Designing a nanobody against a bacterial methyltransferase domain

The target was a bacterial protein containing a type 11 methyltransferase domain. Its site was made up of helices and loops bearing a mix of aromatic, polar and charged side chains.

Target sequence: MKDSTSRFSDRVDNYVKYRPSYPEAVLDCLKTHCGLTSESLIADIGSGTGISSQLFLEHHNTVYGVEPNAEMRSAAERLLGTYQNFHSINGTAEETSLPTGKFDIVVAGQAFHWFDQSRARQEFQRILKPGGWGALIWNERRTDTTPFLRAYEALLLEYATDYQDVNHTRITDDDFAHFFAPDSFSKFTFQNEQIFDLPALTGRVLSSSYCPNQGDAGYDEMLHQLNVIFEDHQTAGRVRFEYDTNVYLGQFA

Starting nanobody: QVQLQESGGGLVQAGGSLRLSCAASERLYSFKFMGWFRQAPGREREFLAQIIIGRGKTYYAESVKDRTTISRDNAKNTVYLEMNNLNADDTGIYFCAAALGGDHIPRGELVYWGQGTQVTVSS

Modelled complex:
Amino acid sequence: MKDSTSRFSDRVDNYVKYRPSYPEAVLDCLKTHCGLTSESLIADIGSGTGISSQLFLEHHNTVYGVEPNAEMRSAAERLLGTYQNFHSINGTAEETSLPTGKFDIVVAGQAFHWFDQSRARQEFQRILKPGGWGALIWNERRTDTTPFLRAYEALLLEYATDYQDVNHTRITDDDFAHFFAPDSFSKFTFQNEQIFDLPALTGRVLSSSYCPNQGDAGYDEMLHQLNVIFEDHQTAGRVRFEYDTNVYLGQFA
Amino acid sequence: QVQLQESGGGLVQAGGSLRLSCAASERLYSFKFMGWFRQAPGREREFLAQIIIGRGKTYYAESVKDRTTISRDNAKNTVYLEMNNLNADDTGIYFCAAALGGDHIPRGELVYWGQGTQVTVSS
């Protein structure tokens, strides 16, 4: 359990701090395949804490971030408060409150697996301009490609008592194909990474709700083992999380 | 702040059934998934059941899957737990949780918890 005395907003802020952004190649992909320009109007659906919105705001796009949870919206507003072109919207993927036919690209980052797919597809189609694009972006952390990643995954499996079969939340290419059906889609994959020193790695682990709280059985041992894993695998004081960033692109007839 | 309120606990005869409700102060769609946990005296909190709100997909702990059902009513912002054929080992405090997880792997990276409701199974 997380420390019950910490404010939830502080936990959201820590979550944002330790999560990956998206690689610049995602923008290049959208420029090449969807005609993205700085003039494109972007709807970021399930925008959460604003990580994907930030990518487009840095490209000077006007972005409407749609997020139903008040704490996630507040975090996005804090993160993105300097961008005049960011608009924070209380809505869902299924009912965005956005105007019909106005958006060049509708984006969802790390949010697809939560949607009611058929209703979300209808809503994407409603808000997109004719010829507009849907882009689903999916970071997938690698768990077994390096000795560090294998050791880290083993640590989570041992100490997270709620860490069930990891495949019950698994999303596959078939799920994305079903979302776009009967229309076709294209898939592009880009490498992404995060680099951590020990304090940052520790922060990343402690930001997870499935790890023991301070004072619980296993907390001290988990942190001890995390330190051992870090020392065994670090290079120049750093370890690396590897990700595949998948971009699924399609239009809706 | 989101509030979760469990109800439906109390005294139950062995062999009987448990019916719990968890009312959320917001639309269920503001959460990624919701679940039920329990804690017996002197034991650690134990996962029972989970539902992904948008997709409706459910998952159960192996130890209770044959006698347990999680369900939801989006219009009432409520998630339910039903469990049959109770025995003394089912005694404990039952907690509702609602999670804001953002990654494809983890379960409930940011979690709201209810206050819990006591269930006591008499032998």
């Amino acid at each position: 359990m997380k420390d019950s005395t910490s404010r939830f907003s502080d936990r959201v802020d820590n979550y944002v701090k330790y999560r990956p952004s998206y690689p610049e190649a995602v923008l290049d992909c959208l420029k090449t395949h969807c005609g993205l320009t700085s003039e494109s109007l972007i709807a970021d659906i399930g925008s959460g804490t604003g990580i994907s919105s930030q990518l487009f705001l840095e490209h000077h796009n006007t972005v409407y971030g749609v997020e139903p949870n008040a704490e996630m919206r507040s975090a996005a507003e804090r993160l993105l408060g300097t961008y005049q072109n960011f608009h924070s919207i209380n809505g869902t993927a299924e009912e965005t409150s956005l105007p019909t036919g106005k958006f060049d690209i509708v984006v969802a980052g790390q949010a697809f697996h939560w949607f009611d797919q058929s209703r979300a597809r209808q809503e994407f189609q409603r808000i997109l301009k004719p010829g507009g694009w849907g882009a689903l972006i999916w970071n997938e952390r690698r768990t077994d490609t390096t000795p560090f990643l294998r050791a880290y995954e083993a640590l989570l499996l041992e100490y997270a008592t709620d860490y069930q079969d990891v495949n019950h939340t698994r999303i596959t290419d078939d799920d994305f194909a079903h979302f776009f059906a009967p229309d076709s889609f294209s898939k592009f994959t880009f490498q992404n990474e995060q680099i951590f020193d020990l304090p940052a790695l520790t922060g990343r682990v402690l930001s997870s709700s499935y790890c023991p709280n301070q004072g619980d059985a296993g907390y001290d041992e988990m942190l001890h083992q995390l330190n051992v894993i870090f020392e065994d695998h670090q290079t120049a004081g750093r370890v690396r999380f590897e990700y595949d960033t998948n971009v699924y692109l399609g239009q809706f007839a | 702040q989101v509030q979760l309120q469990e109800s439906g606990g109390g005294l139950v005869q062995a062999g009987g059934s448990l019916r719990l409700s968890c009312a959320a102060s917001e639309r269920l769609y503001s959460f990624k998934f919701m679940g039920w946990f329990r804690q017996a005296p002197g034991r650690e909190r134990e996962f029972l059941a989970q539902i992904i709100i948008g997709r409706g997909k459910t998952y159960y702990a192996e130890s209770v899957k044959d006698r347990t059902t999680i369900s939801r009513d989006n219009a009432k912002n409520t998630v339910y737990l039903e469990m049959n054929n109770l025995n003394a080992d089912d005694t404990g405090i039952y907690f509702c949780a609602a999670a804001l997880g953002g990654d494809h792997i983890p379960r409930g990276e940011l979690v709201y918890w209810g206050q819990g409701t006591q269930v006591t199974v008499s032998s």

All structures and outcomes here were computed, so every statement about binding is a prediction rather than a measurement. Residues are numbered sequentially along each chain, not by an antibody scheme. Every swap was made in the nanobody, on the best design so far, called the template.

Mutant 1. Leu110Glu replaced a CDR3 leucine that rested against the target's Phe8, Arg11, Val12 and Tyr15. The modelled interaction got far weaker, and the starting design remained the template. No reliable pose emerged, probably because this largely hydrophobic patch accommodates a carboxylate poorly, even with an arginine nearby.

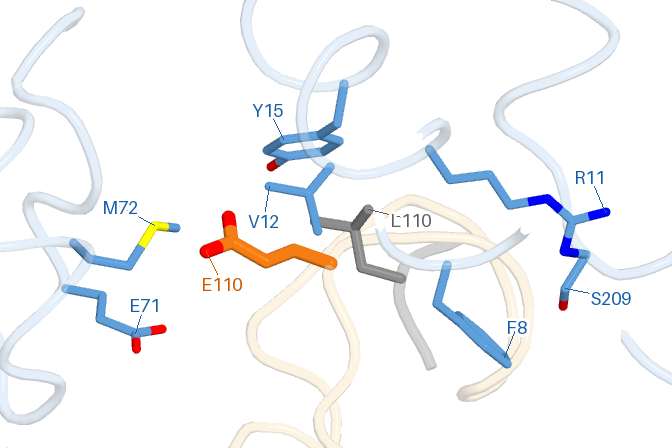
Leu110Glu, with the old side chain gray, the new one orange and target residues, including Phe8, Arg11, Val12 and Tyr15, blue. Each close-up shows one of several predicted models, with close polar atoms joined by dashes; only those that persist from model to model count as bonds in the text.

Mutant 2. Glu26Pro, Gly54Tyr and His104Asp altered CDR1, CDR2 and CDR3, respectively. Gly54 shared a backbone hydrogen bond with target Trp114, while Glu26 only grazed target Asn69 and Ala70, and His104 brushed target Arg141. The combination came out far behind in the prediction and was dropped. It could not be placed with confidence, and no one swap can be blamed.

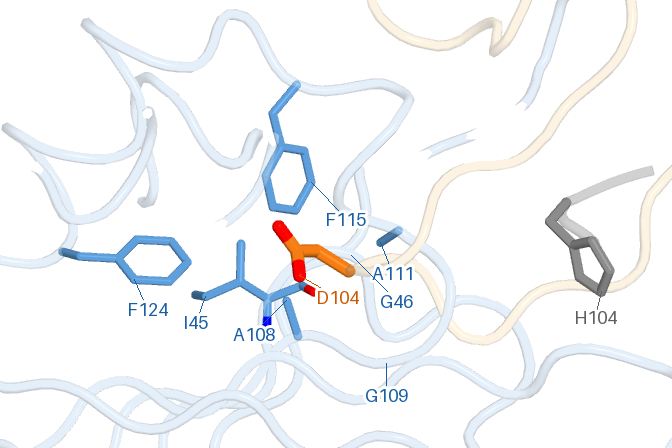
His104Asp laid onto the template's pose, with target residues including Ala111, Phe115 and Phe124.

Mutant 3. Arg55Asn shortened a CDR2 residue that lay against target His113 and formed a salt bridge with Asp175. The swap was computed to be favorable, and this mutant became the template. Asn55 packed against target Phe115 and hydrogen-bonded to its backbone, and the pose shifted. The binder's Lys32 gained a salt bridge to target Glu67, while the backbones of its Ser30 and Gly102 bonded to target Asn69 and His113, respectively. Ser30 left target Pro68, and binder Tyr112 lost its hydrogen bond to Asn69. A short amide may suit this stretch of backbone, though the benefit could also lie in the wider rearrangement.

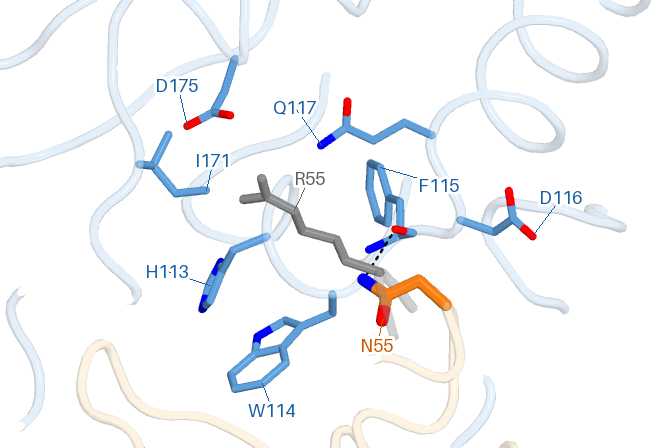
Arg55Asn beside target His113, Trp114, Phe115 and Asp175.

Mutant 4. Ser30Arg in CDR1 was paired with Asp103Glu in CDR3. Ser30 touched and hydrogen-bonded to target Asn69, whereas Asp103 now only skimmed target Arg19, Gln110, His113 and Trp138. The pair fell far behind the template in the prediction and was discarded. Longer side chains may have crowded the interface, but without a dependable pose the cause stayed open.

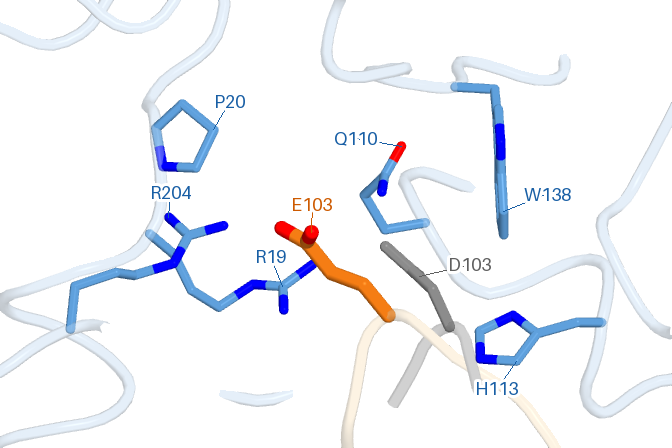
Asp103Glu with target Arg19, Gln110, His113, Trp138 and Arg204.

Mutant 5. Asn55Ile exchanged the CDR2 amide bonded to the backbone of target Phe115 for a branched hydrocarbon. This was computed to be strongly unfavorable, so asparagine stayed. No convincing complex formed. Both arginine and asparagine had made polar contacts from here, which suggests that the position needed a side chain capable of them.

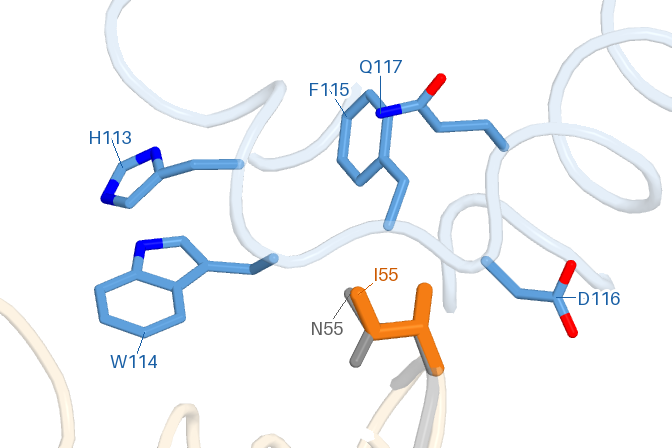
Asn55Ile laid onto the template's pose, near target His113, Trp114 and Phe115.

Mutant 6. Ile52Asp put an acid in place of a CDR2 side chain that leaned on target Trp114. The modelled interaction became much weaker, and the template was kept. The pose was uncertain, but a plausible reason is the cost of stripping water from a charge beside the indole ring.

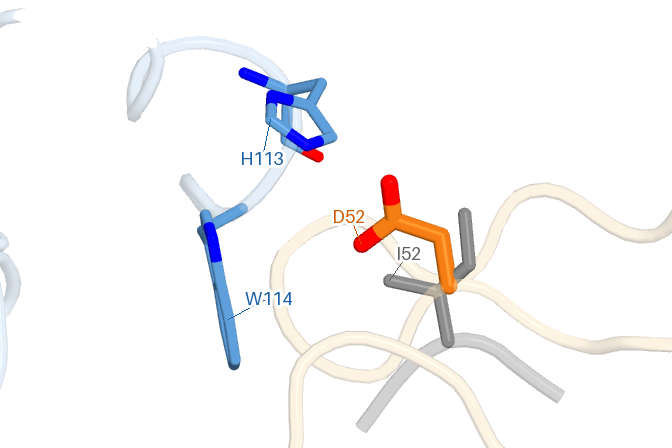
Ile52Asp next to target His113 and Trp114.

Mutant 7. Gly54Phe added a ring to CDR2, where glycine lightly touched target Glu94, Trp114, Phe115 and Asp116. In the prediction this mutant came out far behind, and it was set aside. It had no trustworthy pose. The ring may have lacked room, or the loop may have needed glycine's backbone freedom. Either would also fit mutant 2, which carried tyrosine here.

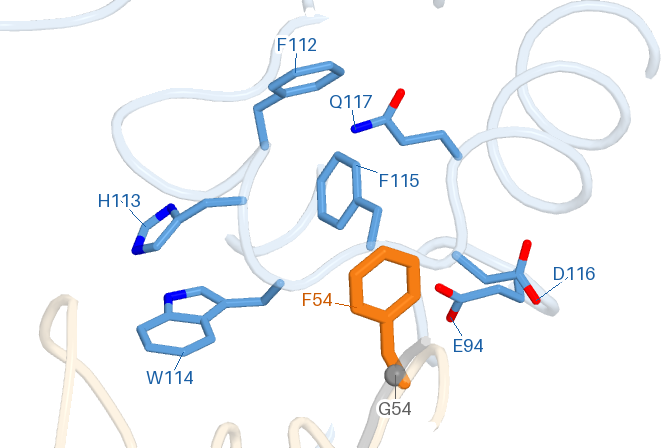
Gly54Phe laid onto the template's pose, with target Glu94, Trp114, Phe115 and Asp116.

Mutant 8. Gly102Leu enlarged a CDR3 residue whose backbone hydrogen-bonded to target His113. The predicted interaction was about unchanged, and the template stood. Leu102 instead packed against target Tyr15 and bonded to it through the leucine backbone, while binder Glu109 lost its contact with Tyr15 and its salt bridge to target Arg19. Gains and losses apparently cancelled.

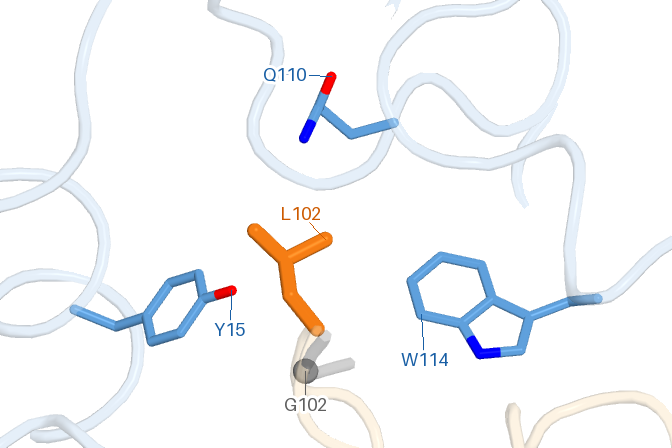
Gly102Leu among target Tyr15, Gln110 and Trp114.

Mutant 9. Asp103Val removed a CDR3 charge that made only glancing contact with target Arg19, Gln110, His113 and Trp138. The mutant came out roughly level in the prediction and was not adopted. Valine just reached target His113 and Val166, so neither side chain seemed to contribute much in this pose.

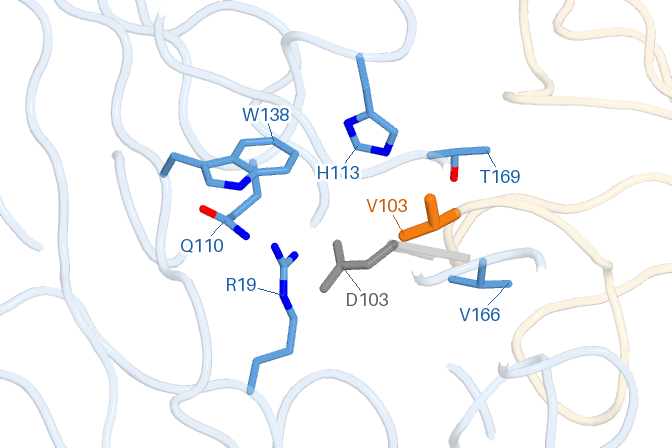
Asp103Val with target Arg19, His113, Trp138 and Val166.

Mutant 10. Ser30Val changed the CDR1 serine that sat against target Asn69 and made a backbone hydrogen bond to it. The modelled interaction got stronger, and valine was carried forward. Val30 lacked that bond but packed against both Pro68 and Asn69 of the target. A compact nonpolar group probably matched the proline ring better than a hydroxyl did.

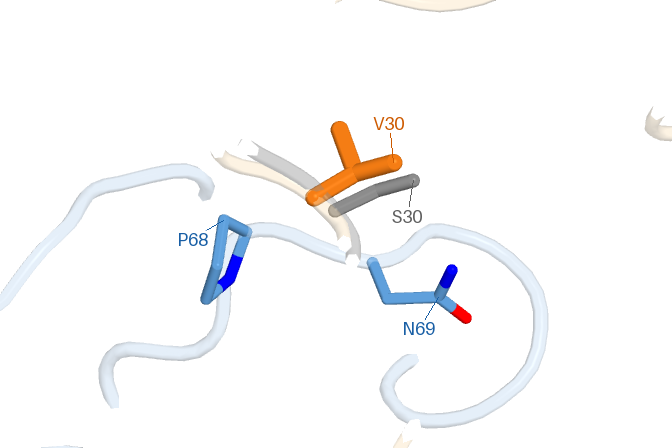
Ser30Val beside target Pro68 and Asn69.

Mutant 11. Phe33Ala removed a CDR1 ring lying against target Trp114, and Leu100Ile reshaped a CDR3 side chain touching target Phe8, Asn69 and Met72. Together they came out ahead in the prediction and entered the template. Ala33 hardly reached Trp114, while Ile100 kept the same partners. The backbone of binder Glu109 gained a hydrogen bond to target Arg11, and Val30 lost its packing against Asn69. Extra room around Trp114 or a better fit near Phe8 could be responsible, but the swaps were not tested separately.

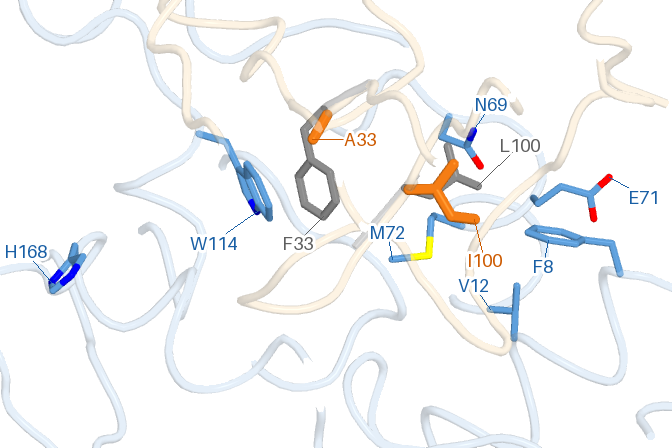
Leu100Ile and Phe33Ala with target Phe8, Asn69, Met72 and Trp114.

Mutant 12. Asn55Asp in CDR2 came with Asp103Ile and Ile105Leu in CDR3. Asn55 was bonded to the backbones of target His113 and Phe115, Asp103 grazed target Gln110, His113 and Thr169, and Ile105 rested on target Asp162 and Val166. The set was computed to be highly unfavorable and was left behind. No pose was reliable. Aspartate cannot donate hydrogen bonds as asparagine does, which offers one explanation, although the other swaps may have mattered too.

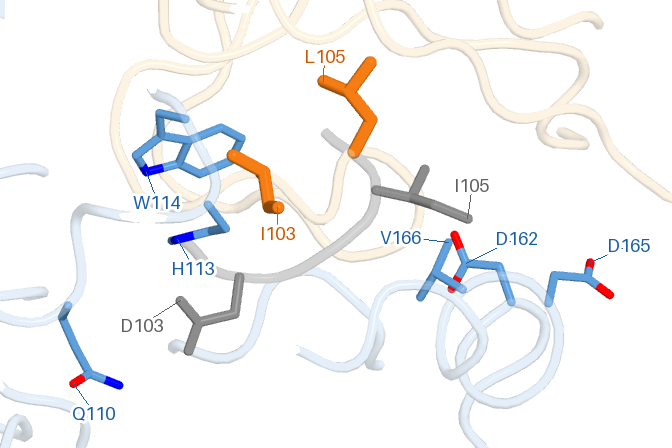
Asp103Ile and Ile105Leu laid onto the template's pose, near target Gln110, His113, Asp162 and Val166.

Mutant 13. Pro106Leu replaced a CDR3 proline that had no lasting contact with the target. The modelled interaction held about steady, so proline remained. Leucine merely brushed target Ser209, consistent with a peripheral position. Elsewhere, binder Arg45 gained contact with target Met1, and binder His104 lost its packing against target Val166.

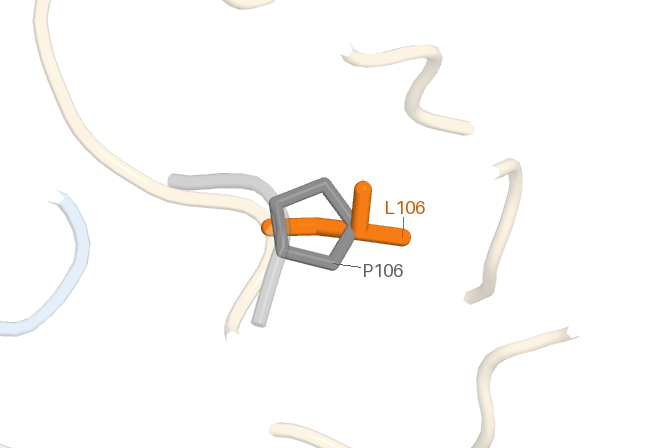
Pro106Leu, with no target residue close enough to be drawn.

Mutant 14. His104Gly removed a CDR3 ring that lay against target Val166 and Tyr210, and Pro106Leu again replaced the unengaged proline. The prediction put this pair about even with the template, which was retained. Gly104 skimmed target Trp114, and Leu106 took up packing against Val166, perhaps compensating for the histidine. Binder Arg107 lost its salt bridge to target Asp162, and binder Glu109 and Val111 lost backbone hydrogen bonds to target Arg11. The contacts do not fully explain why so little changed overall.

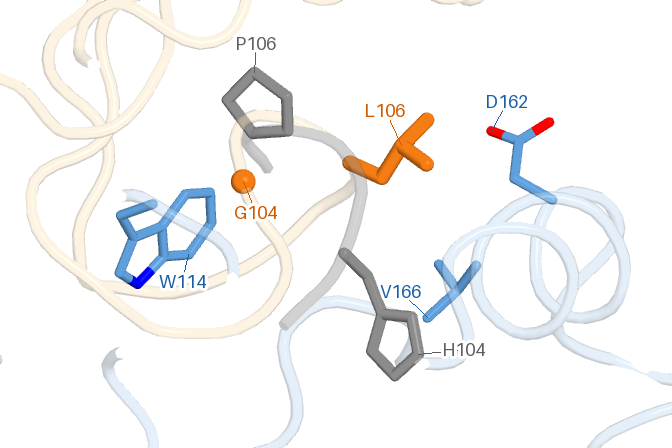
His104Gly and Pro106Leu near target Trp114, Asp162 and Val166, with the old binder laid onto the new pose.

Mutant 15. Tyr29Ser, Ile52Gly and Gly102Pro changed one residue in each CDR. Tyr29 lay on target Pro68 and Thr92, Ile52 leaned on target Trp114, and Gly102 only grazed target Tyr15, His113 and Trp114. The modelled interaction grew stronger, and all three swaps were kept. Ser29 and Gly52 retained faint contacts, while Pro102 packed against target Gln110 and made backbone hydrogen bonds to His113 and Trp114. The binder's Val30, Ala33 and Phe37 gained packing against target Asn69, Trp114 and Asp162, respectively. Its Asn55 lost the bond to Phe115, Arg107 the salt bridge to Asp162, and Glu109 its packing against Arg11. Smaller side chains and a stiffer CDR3 may have seated the loops better, but no single swap can take the credit.

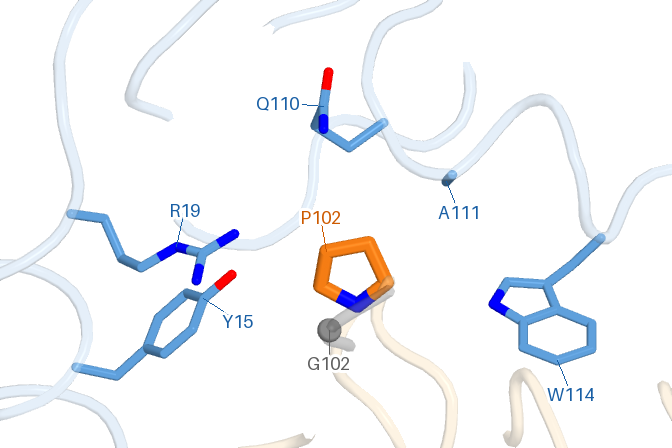
Gly102Pro near target Tyr15, Gln110, Ala111 and Trp114, with the old binder laid onto the new pose.

Mutant 15 was the best design overall, far ahead of the start in the prediction and with a confidently modelled interface. It carried Tyr29Ser, Ser30Val, Phe33Ala, Ile52Gly, Arg55Asn, Leu100Ile and Gly102Pro.

Final nanobody: QVQLQESGGGLVQAGGSLRLSCAASERLSVFKAMGWFRQAPGREREFLAQIGIGNGKTYYAESVKDRTTISRDNAKNTVYLEMNNLNADDTGIYFCAAAIGPDHIPRGELVYWGQGTQVTVSS

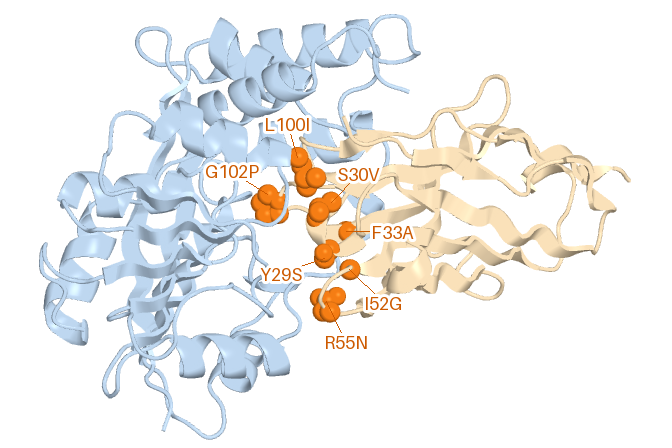
The final complex, with the target pale blue, the binder pale orange and side chains that differ from the start as orange spheres.

Against this target, the predictions favored a hydrophobic CDR3 face, with Ile100, Leu110 and Tyr112 covering the target's Phe8, Val12, Tyr15 and Met72. Around target His113 and Trp114 they favored compact residues and hydrogen bonds involving the backbone: an amide at binder position 55, glycine at 54 and, tested only in combinations, Ala33, Gly52 and Pro102. A small nonpolar side chain at binder position 30 suited target Pro68. Binder Lys32 and framework Arg45 supplied modelled salt bridges to target Glu67 and Asp162, though neither was varied. The predictions argued against an acid at binder position 52 or 110, an aromatic ring at 54, and a hydrophobic residue such as isoleucine at 55.